User: The target is the ATPase component of an ABC-type spermidine/putrescine transport system from Lactobacillales.

Target sequence: MDEPLSALDAHLKESMVREIKKIHQASNATTLYVTHDQKEAMALADRVIVMNQGQIEQFDTPYNIYHHPKTEFVARFVGKAQLIKGIWKGDQFYPNQAVNGASWKAPHINVHFKQLNTLPILPEQFELRDYHDQGKGIVGRVLDQQFLGRETQYGIQLEDGQELVISSNQPQAFKVNQTVLLNFKGVQES

Starting minibinder: MSDKEFLEKFKKEAEERFGNIIFIEDIDEDDYSDEEFPEETLEELLEFLSEAPPGKEIVVLLVR

Structure prediction before any mutation:
Amino acid sequence: MDEPLSALDAHLKESMVREIKKIHQASNATTLYVTHDQKEAMALADRVIVMNQGQIEQFDTPYNIYHHPKTEFVARFVGKAQLIKGIWKGDQFYPNQAVNGASWKAPHINVHFKQLNTLPILPEQFELRDYHDQGKGIVGRVLDQQFLGRETQYGIQLEDGQELVISSNQPQAFKVNQTVLLNFKGVQES
Amino acid sequence: MSDKEFLEKFKKEAEERFGNIIFIEDIDEDDYSDEEFPEETLEELLEFLSEAPPGKEIVVLLVR
């Protein structure tokens, strides 16, 4: 479980990205770079072509691939978005298993997900509350917790069995086996 | 076709259609997949590139 290989790989890749940018800047040409590494793609590219199993999933800027994925694969592969099931009414999403009438405003979600009755939510787009604080949300149970400094990463199981990875910078810590309410960090106020 | 054959054809066709292109592959031998690439995917890829304004950009092909 050696950290040295991971650290070396990251250093070599950072160095390679810098060299590719130097080559590109010195040329009067478009550079086509081929890789399996999404971190390199997002760090290097002006535009990314995401291919999966011989098919083009999306061709876009890194920003749009991360924040506005067009397919389930792009959402899961690049941004690690997790699909929550529910029903759409316009830009309002009503998650299944909501308690106390939870619903979330989520503009700018690709129609692909509206047709699938899902909402792609990135790990950092969840807000957690103690279940006993009384409120709206979907119910989950903390499976594990890992403090990473700037944030705490939680594994959380929903009532339907779905397991989520959630990244939180909230000051309150949530303990293993604690019941929590999850909400989407969207536009909730005007 | 194999991913190696696909990339060779993609490089050749891109250079013929768009000219001055720097092509860089960062795929280790261990990272090649058994994935078969359809010929129509090659043409679709070239069509996307032709429809975007050609520029002095870095375009990354992220292959999974």

Reply: All structures and changes in binding described here are predicted, not measured.

User: Does changing binder Ala14 to Gly and Leu62 to Pro cost any binding?

Reply: Yes, predicted binding falls sharply. Leu62 nestles against target residues including Thr35, Ala41 and Val50, and forms backbone hydrogen bonds with Ile49 and Met51. Pro62 makes only a hydrogen bond to target His36. Proline lacks a backbone NH, which probably disrupts strand pairing, though Gly14 may also weaken the first helix.

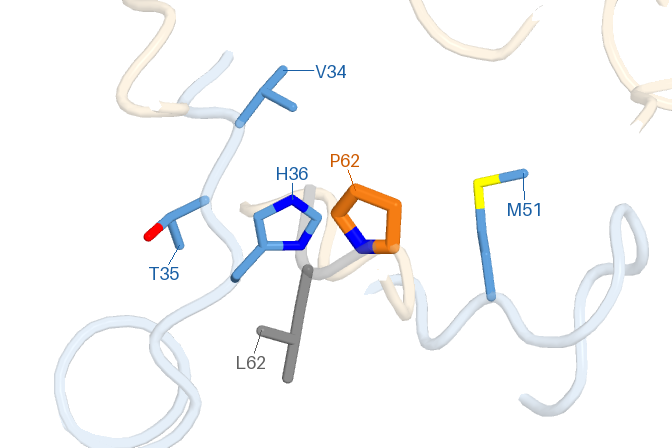
Leu62 to Pro near target Thr35, His36 and Met51, with the old side chain gray, the new orange and target residues blue. These views use one predicted model apiece and draw its polar contacts as dashes; the description keeps to bonds found in a majority of the models.

User: Is Glu35 to Tyr likely to hurt the interaction?

Reply: No, predicted binding stays about the same. This loop residue already touches target Gln53. Tyrosine adds a hydrogen bond to that residue's backbone and reaches Gly54, without evident benefit.

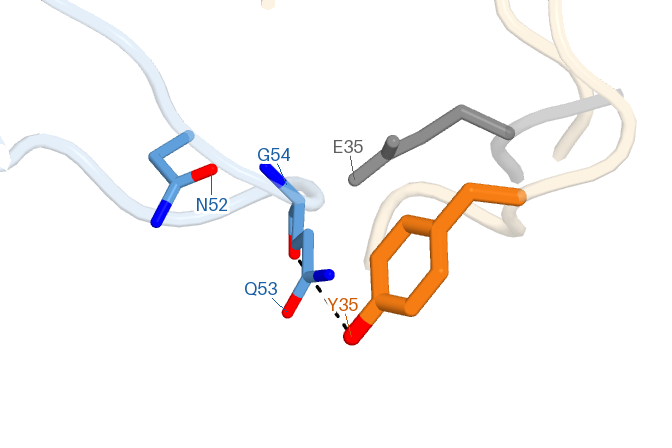
Glu35 to Tyr near target Gln53 and Gly54.

User: Say whether Glu35 to Thr with Glu44 to Ala raises binding.

Reply: It doesn't; computed binding is flat. Thr35 still meets target Gln53, while Ala44, in the second helix, largely lets go of target Ile56, suggesting that contact is dispensable.

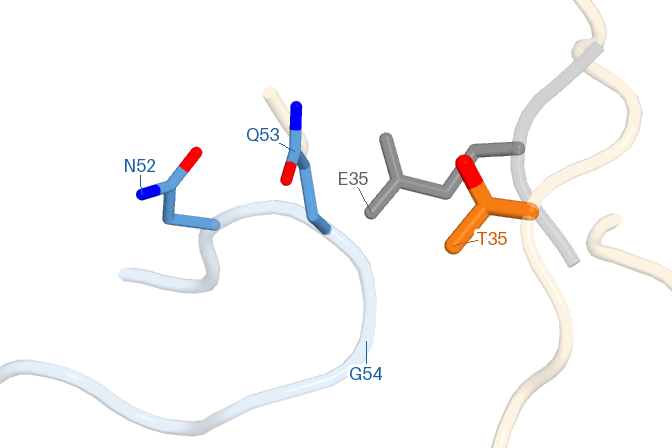
Glu35 to Thr near target Asn52 and Gln53.

User: Before I order Phe10 to Met with Ile58 to Val, does it hurt binding?

Reply: No, it is predicted to be essentially neutral. Met10 keeps the contact with target Leu32. Val58 leaves target His24, Leu44 and Ala45 for Leu32 and Ile49, previously binder Val59's partners, so the second strand appears to slide by one residue.

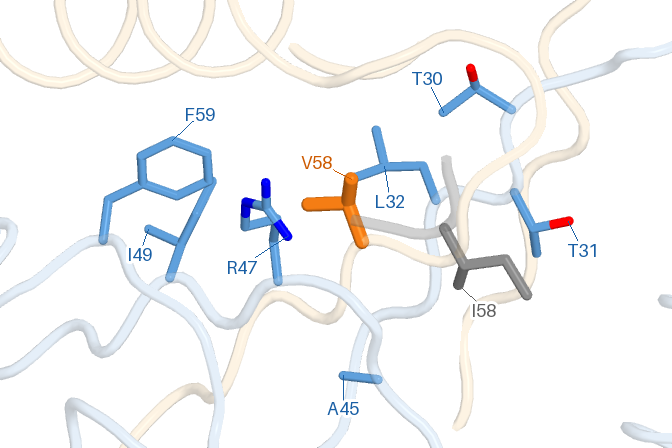
Ile58 to Val near target Thr31, Leu32 and Ile49.

User: Does Ile22 to Leu with Phe37 to Tyr make a better or worse binder?

Reply: A better one in the predictions, and this candidate becomes the baseline. Leu22, in the first strand, stays paired with target Thr30 and Leu32 but loses Ala29. Loop residue Tyr37 covers target Met51 and Gly54, as phenylalanine does. Binder Asn20 gains a backbone hydrogen bond to target Thr30, which may help, but neither mutation can be credited alone.

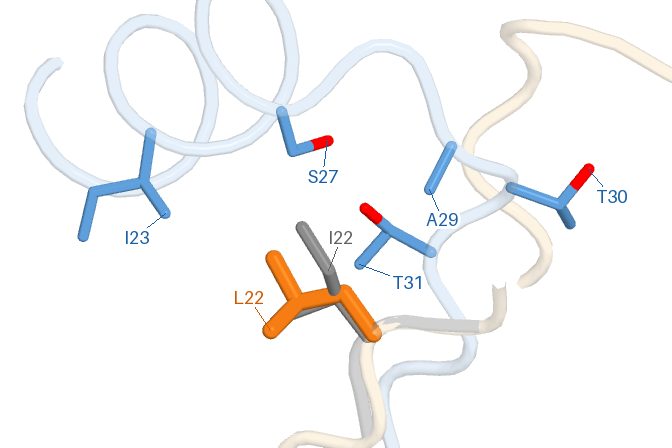
Ile22 to Leu near target Ala29, Thr30 and Thr31.

User: Does Glu25 to Asn cost any binding?

Reply: No, it gains predicted binding and joins the baseline. Either side chain only grazes target Val34, so direct contacts don't explain the gain. Elsewhere, binder Ile21 reaches target Thr30, and binder Arg64 hydrogen-bonds to target Asn52.

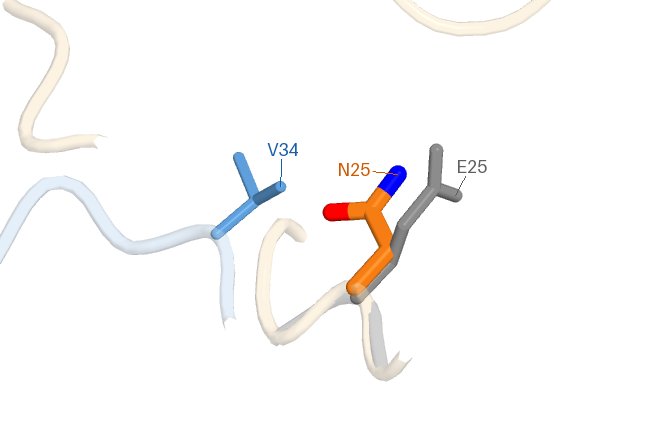
Glu25 to Asn near target Val34.

User: Is Leu49 to Met with Glu57 to His likely to hurt?

Reply: Yes, binding is expected to weaken. Met49 rests against target Leu32 as leucine does. His57 preserves backbone pairing with target Thr31 but loses glutamate's salt bridge to target Arg47. That may matter in this arrangement, although the paired mutations leave the cause uncertain.

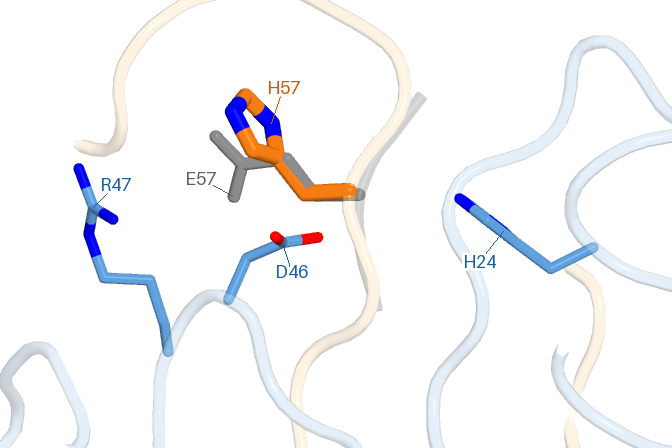
Glu57 to His near target Asp46 and Arg47.

User: Say whether Phe23 to Tyr raises binding.

Reply: It doesn't; modelled binding is level. This first-strand ring keeps target Val34 and loses Leu32, apparently tolerating the added hydroxyl.

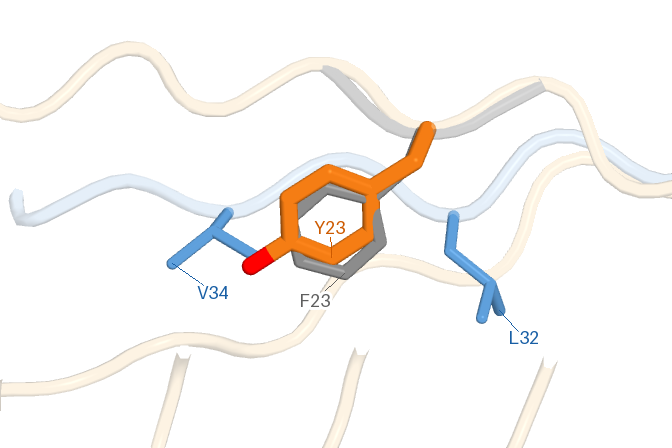
Phe23 to Tyr near target Leu32 and Val34.

User: Before I order Tyr37 to Arg with Pro38 to Tyr, does it hurt binding?

Reply: Yes, predicted binding suffers badly. Arg37 gives up target Met51, touching Gln55 and hydrogen-bonding to Gln53 instead. Tyr38 keeps proline's contact with target Gly54 and picks up Met51. Trading an aromatic ring for a charge, or losing proline's rigidity, could unsettle this loop.

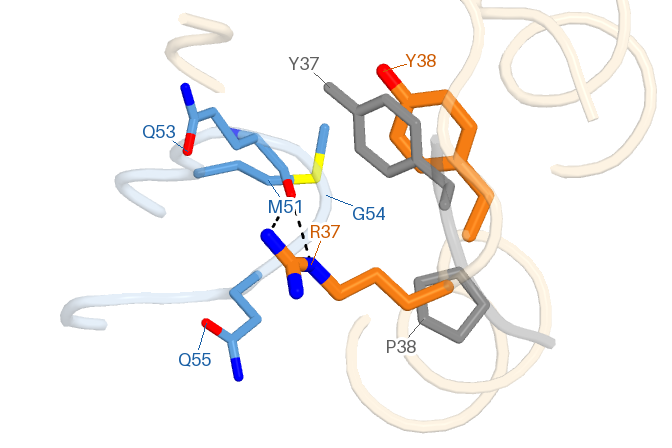
Tyr37 to Arg and Pro38 to Tyr near target Met51, Gln53 and Gly54.

User: Does Leu45 to Asp make a better or worse binder?

Reply: A far worse one, by prediction. Leu45 reaches from the second helix to target Ile49 and Ile56; aspartate retains only Ile56. Placing a charge against this hydrophobic patch is probably costly. Binder Asn20 also loses its hold on the target.

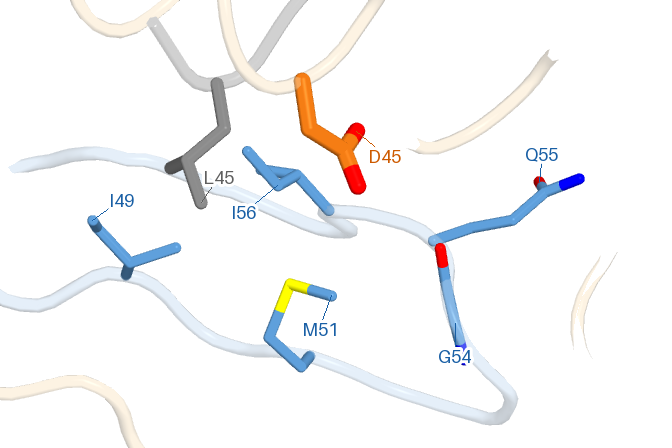
Leu45 to Asp near target Ile49 and Ile56.

User: Does Asp31 to Ser cost any binding?

Reply: No cost; predicted binding holds. Asp31, in a loop, only brushes target His36. Ser31 makes a backbone hydrogen bond with it, to no clear advantage.

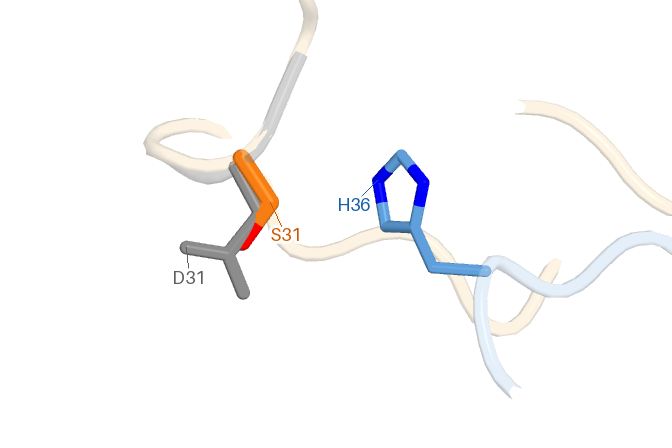
Asp31 to Ser near target His36.

User: Is Glu57 to Leu with Val60 to Leu likely to hurt?

Reply: No, computed binding stays similar. The second strand again appears to slip: Leu57 takes binder Ile58's place against target His24 and Leu44, while residue 60 moves from target Ala41 and Ala45 to Val34, Ile49 and Met51. Residue 57 loses its salt bridge, but refilling these sites with leucine may preserve the fit.

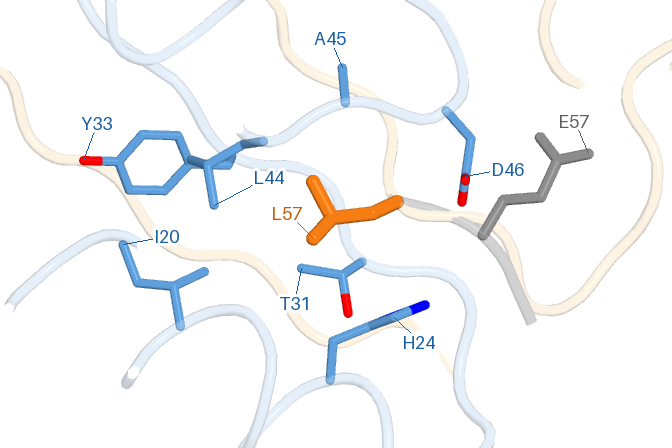
Glu57 to Leu near target His24, Thr31 and Leu44.

User: Say whether Asp31 to Glu with Leu61 to Asn raises binding.

Reply: It doesn't; it lowers predicted binding. Glu31 makes fuller contact with target His36. Asn61 keeps its strand pairing and touches target Val34 and Met51, but loses Ile49. A polar amide among hydrophobic neighbours is the likelier cause, though it isn't tested alone.

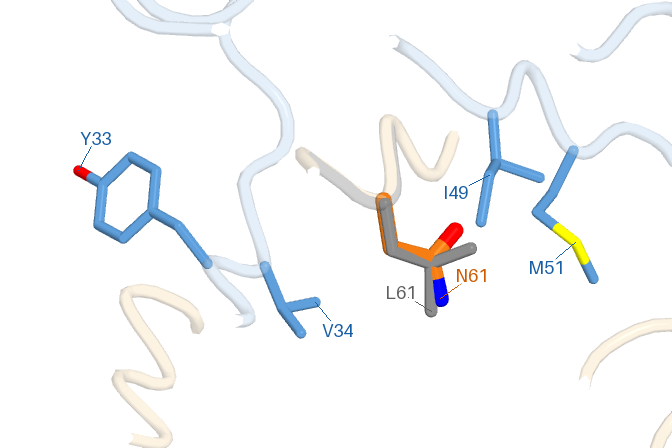
Leu61 to Asn near target Val34, Ile49 and Met51.

User: Before I order Leu22 to Ile with Asn25 to Arg, does it hurt binding?

Reply: Yes, modelled binding suffers. Ile22 adds contacts with target Ser27 and Ala29, while Arg25, like asparagine, hardly reaches target Val34. The contacts don't explain the loss, though both mutations replace residues from earlier improved candidates.

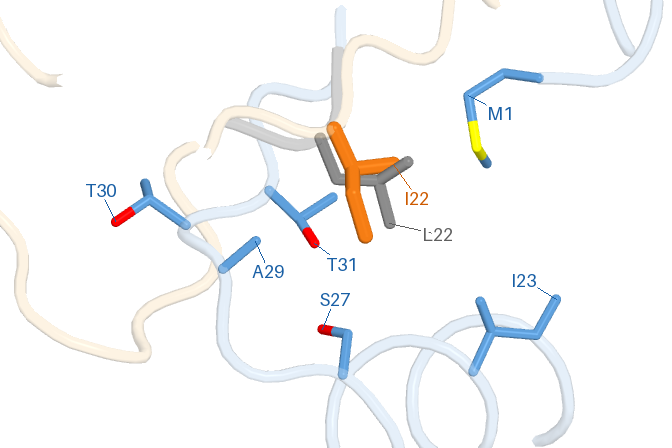
Leu22 to Ile near target Ser27, Ala29 and Thr31.

User: Does Ile24 to Met with Pro53 to Trp make a better or worse binder?

Reply: Neither; predicted binding stays comparable. Met24 keeps target Tyr33 and adds Ile20 and Ile23. Pro53 skims target Arg47, whereas Trp53 lies against Thr30. Binder Asn20 and Ile21 lose their contacts with that threonine, perhaps offsetting the gains.

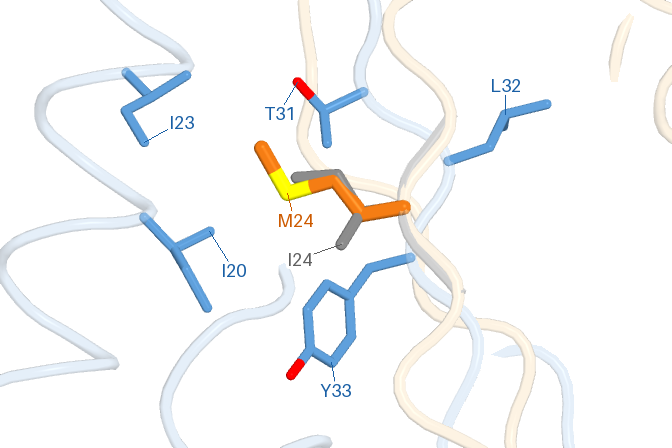
Ile24 to Met near target Ile20, Ile23 and Tyr33.

User: Which candidate is best overall, and what does this target want?

Reply: The best predicted design carries Ile22 to Leu, Glu25 to Asn and Phe37 to Tyr: MSDKEFLEKFKKEAEERFGNILFINDIDEDDYSDEEYPEETLEELLEFLSEAPPGKEIVVLLVR

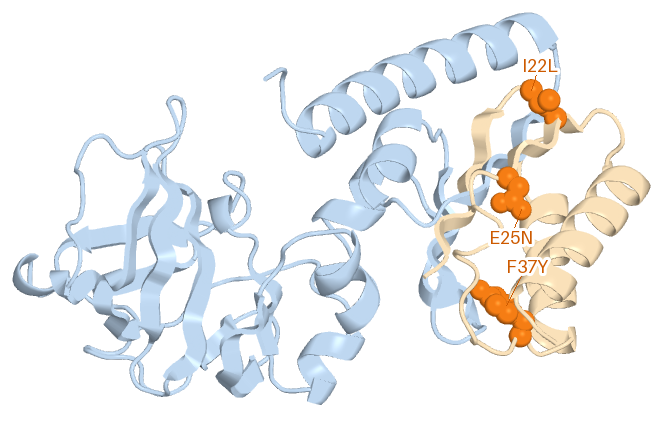
The final complex, with the target pale blue, the binder pale orange and side chains that differ from the start as orange spheres.

The predictions favor two binder strands, around residues 21–24 and 57–63, pairing with the target's strands. Hydrophobic side chains at binder Leu45, Val59 and Leu61 cover the target patch of Leu32, Val34, Ile49, Met51 and Ile56, while binder Ile58, Val60 and Leu62 fill the sheet's other face.

They also favor binder Leu22 together with Tyr37, and neutral Asn25 over glutamate. Binder positions 23, 31, 35 and 44 tolerate some change. The clearest thing to avoid is aspartate at 45. Paired mutations also argue against proline at 62, a polar residue at 61, histidine at 57 alongside Met49, and replacing the loop's Tyr37 and Pro38 together.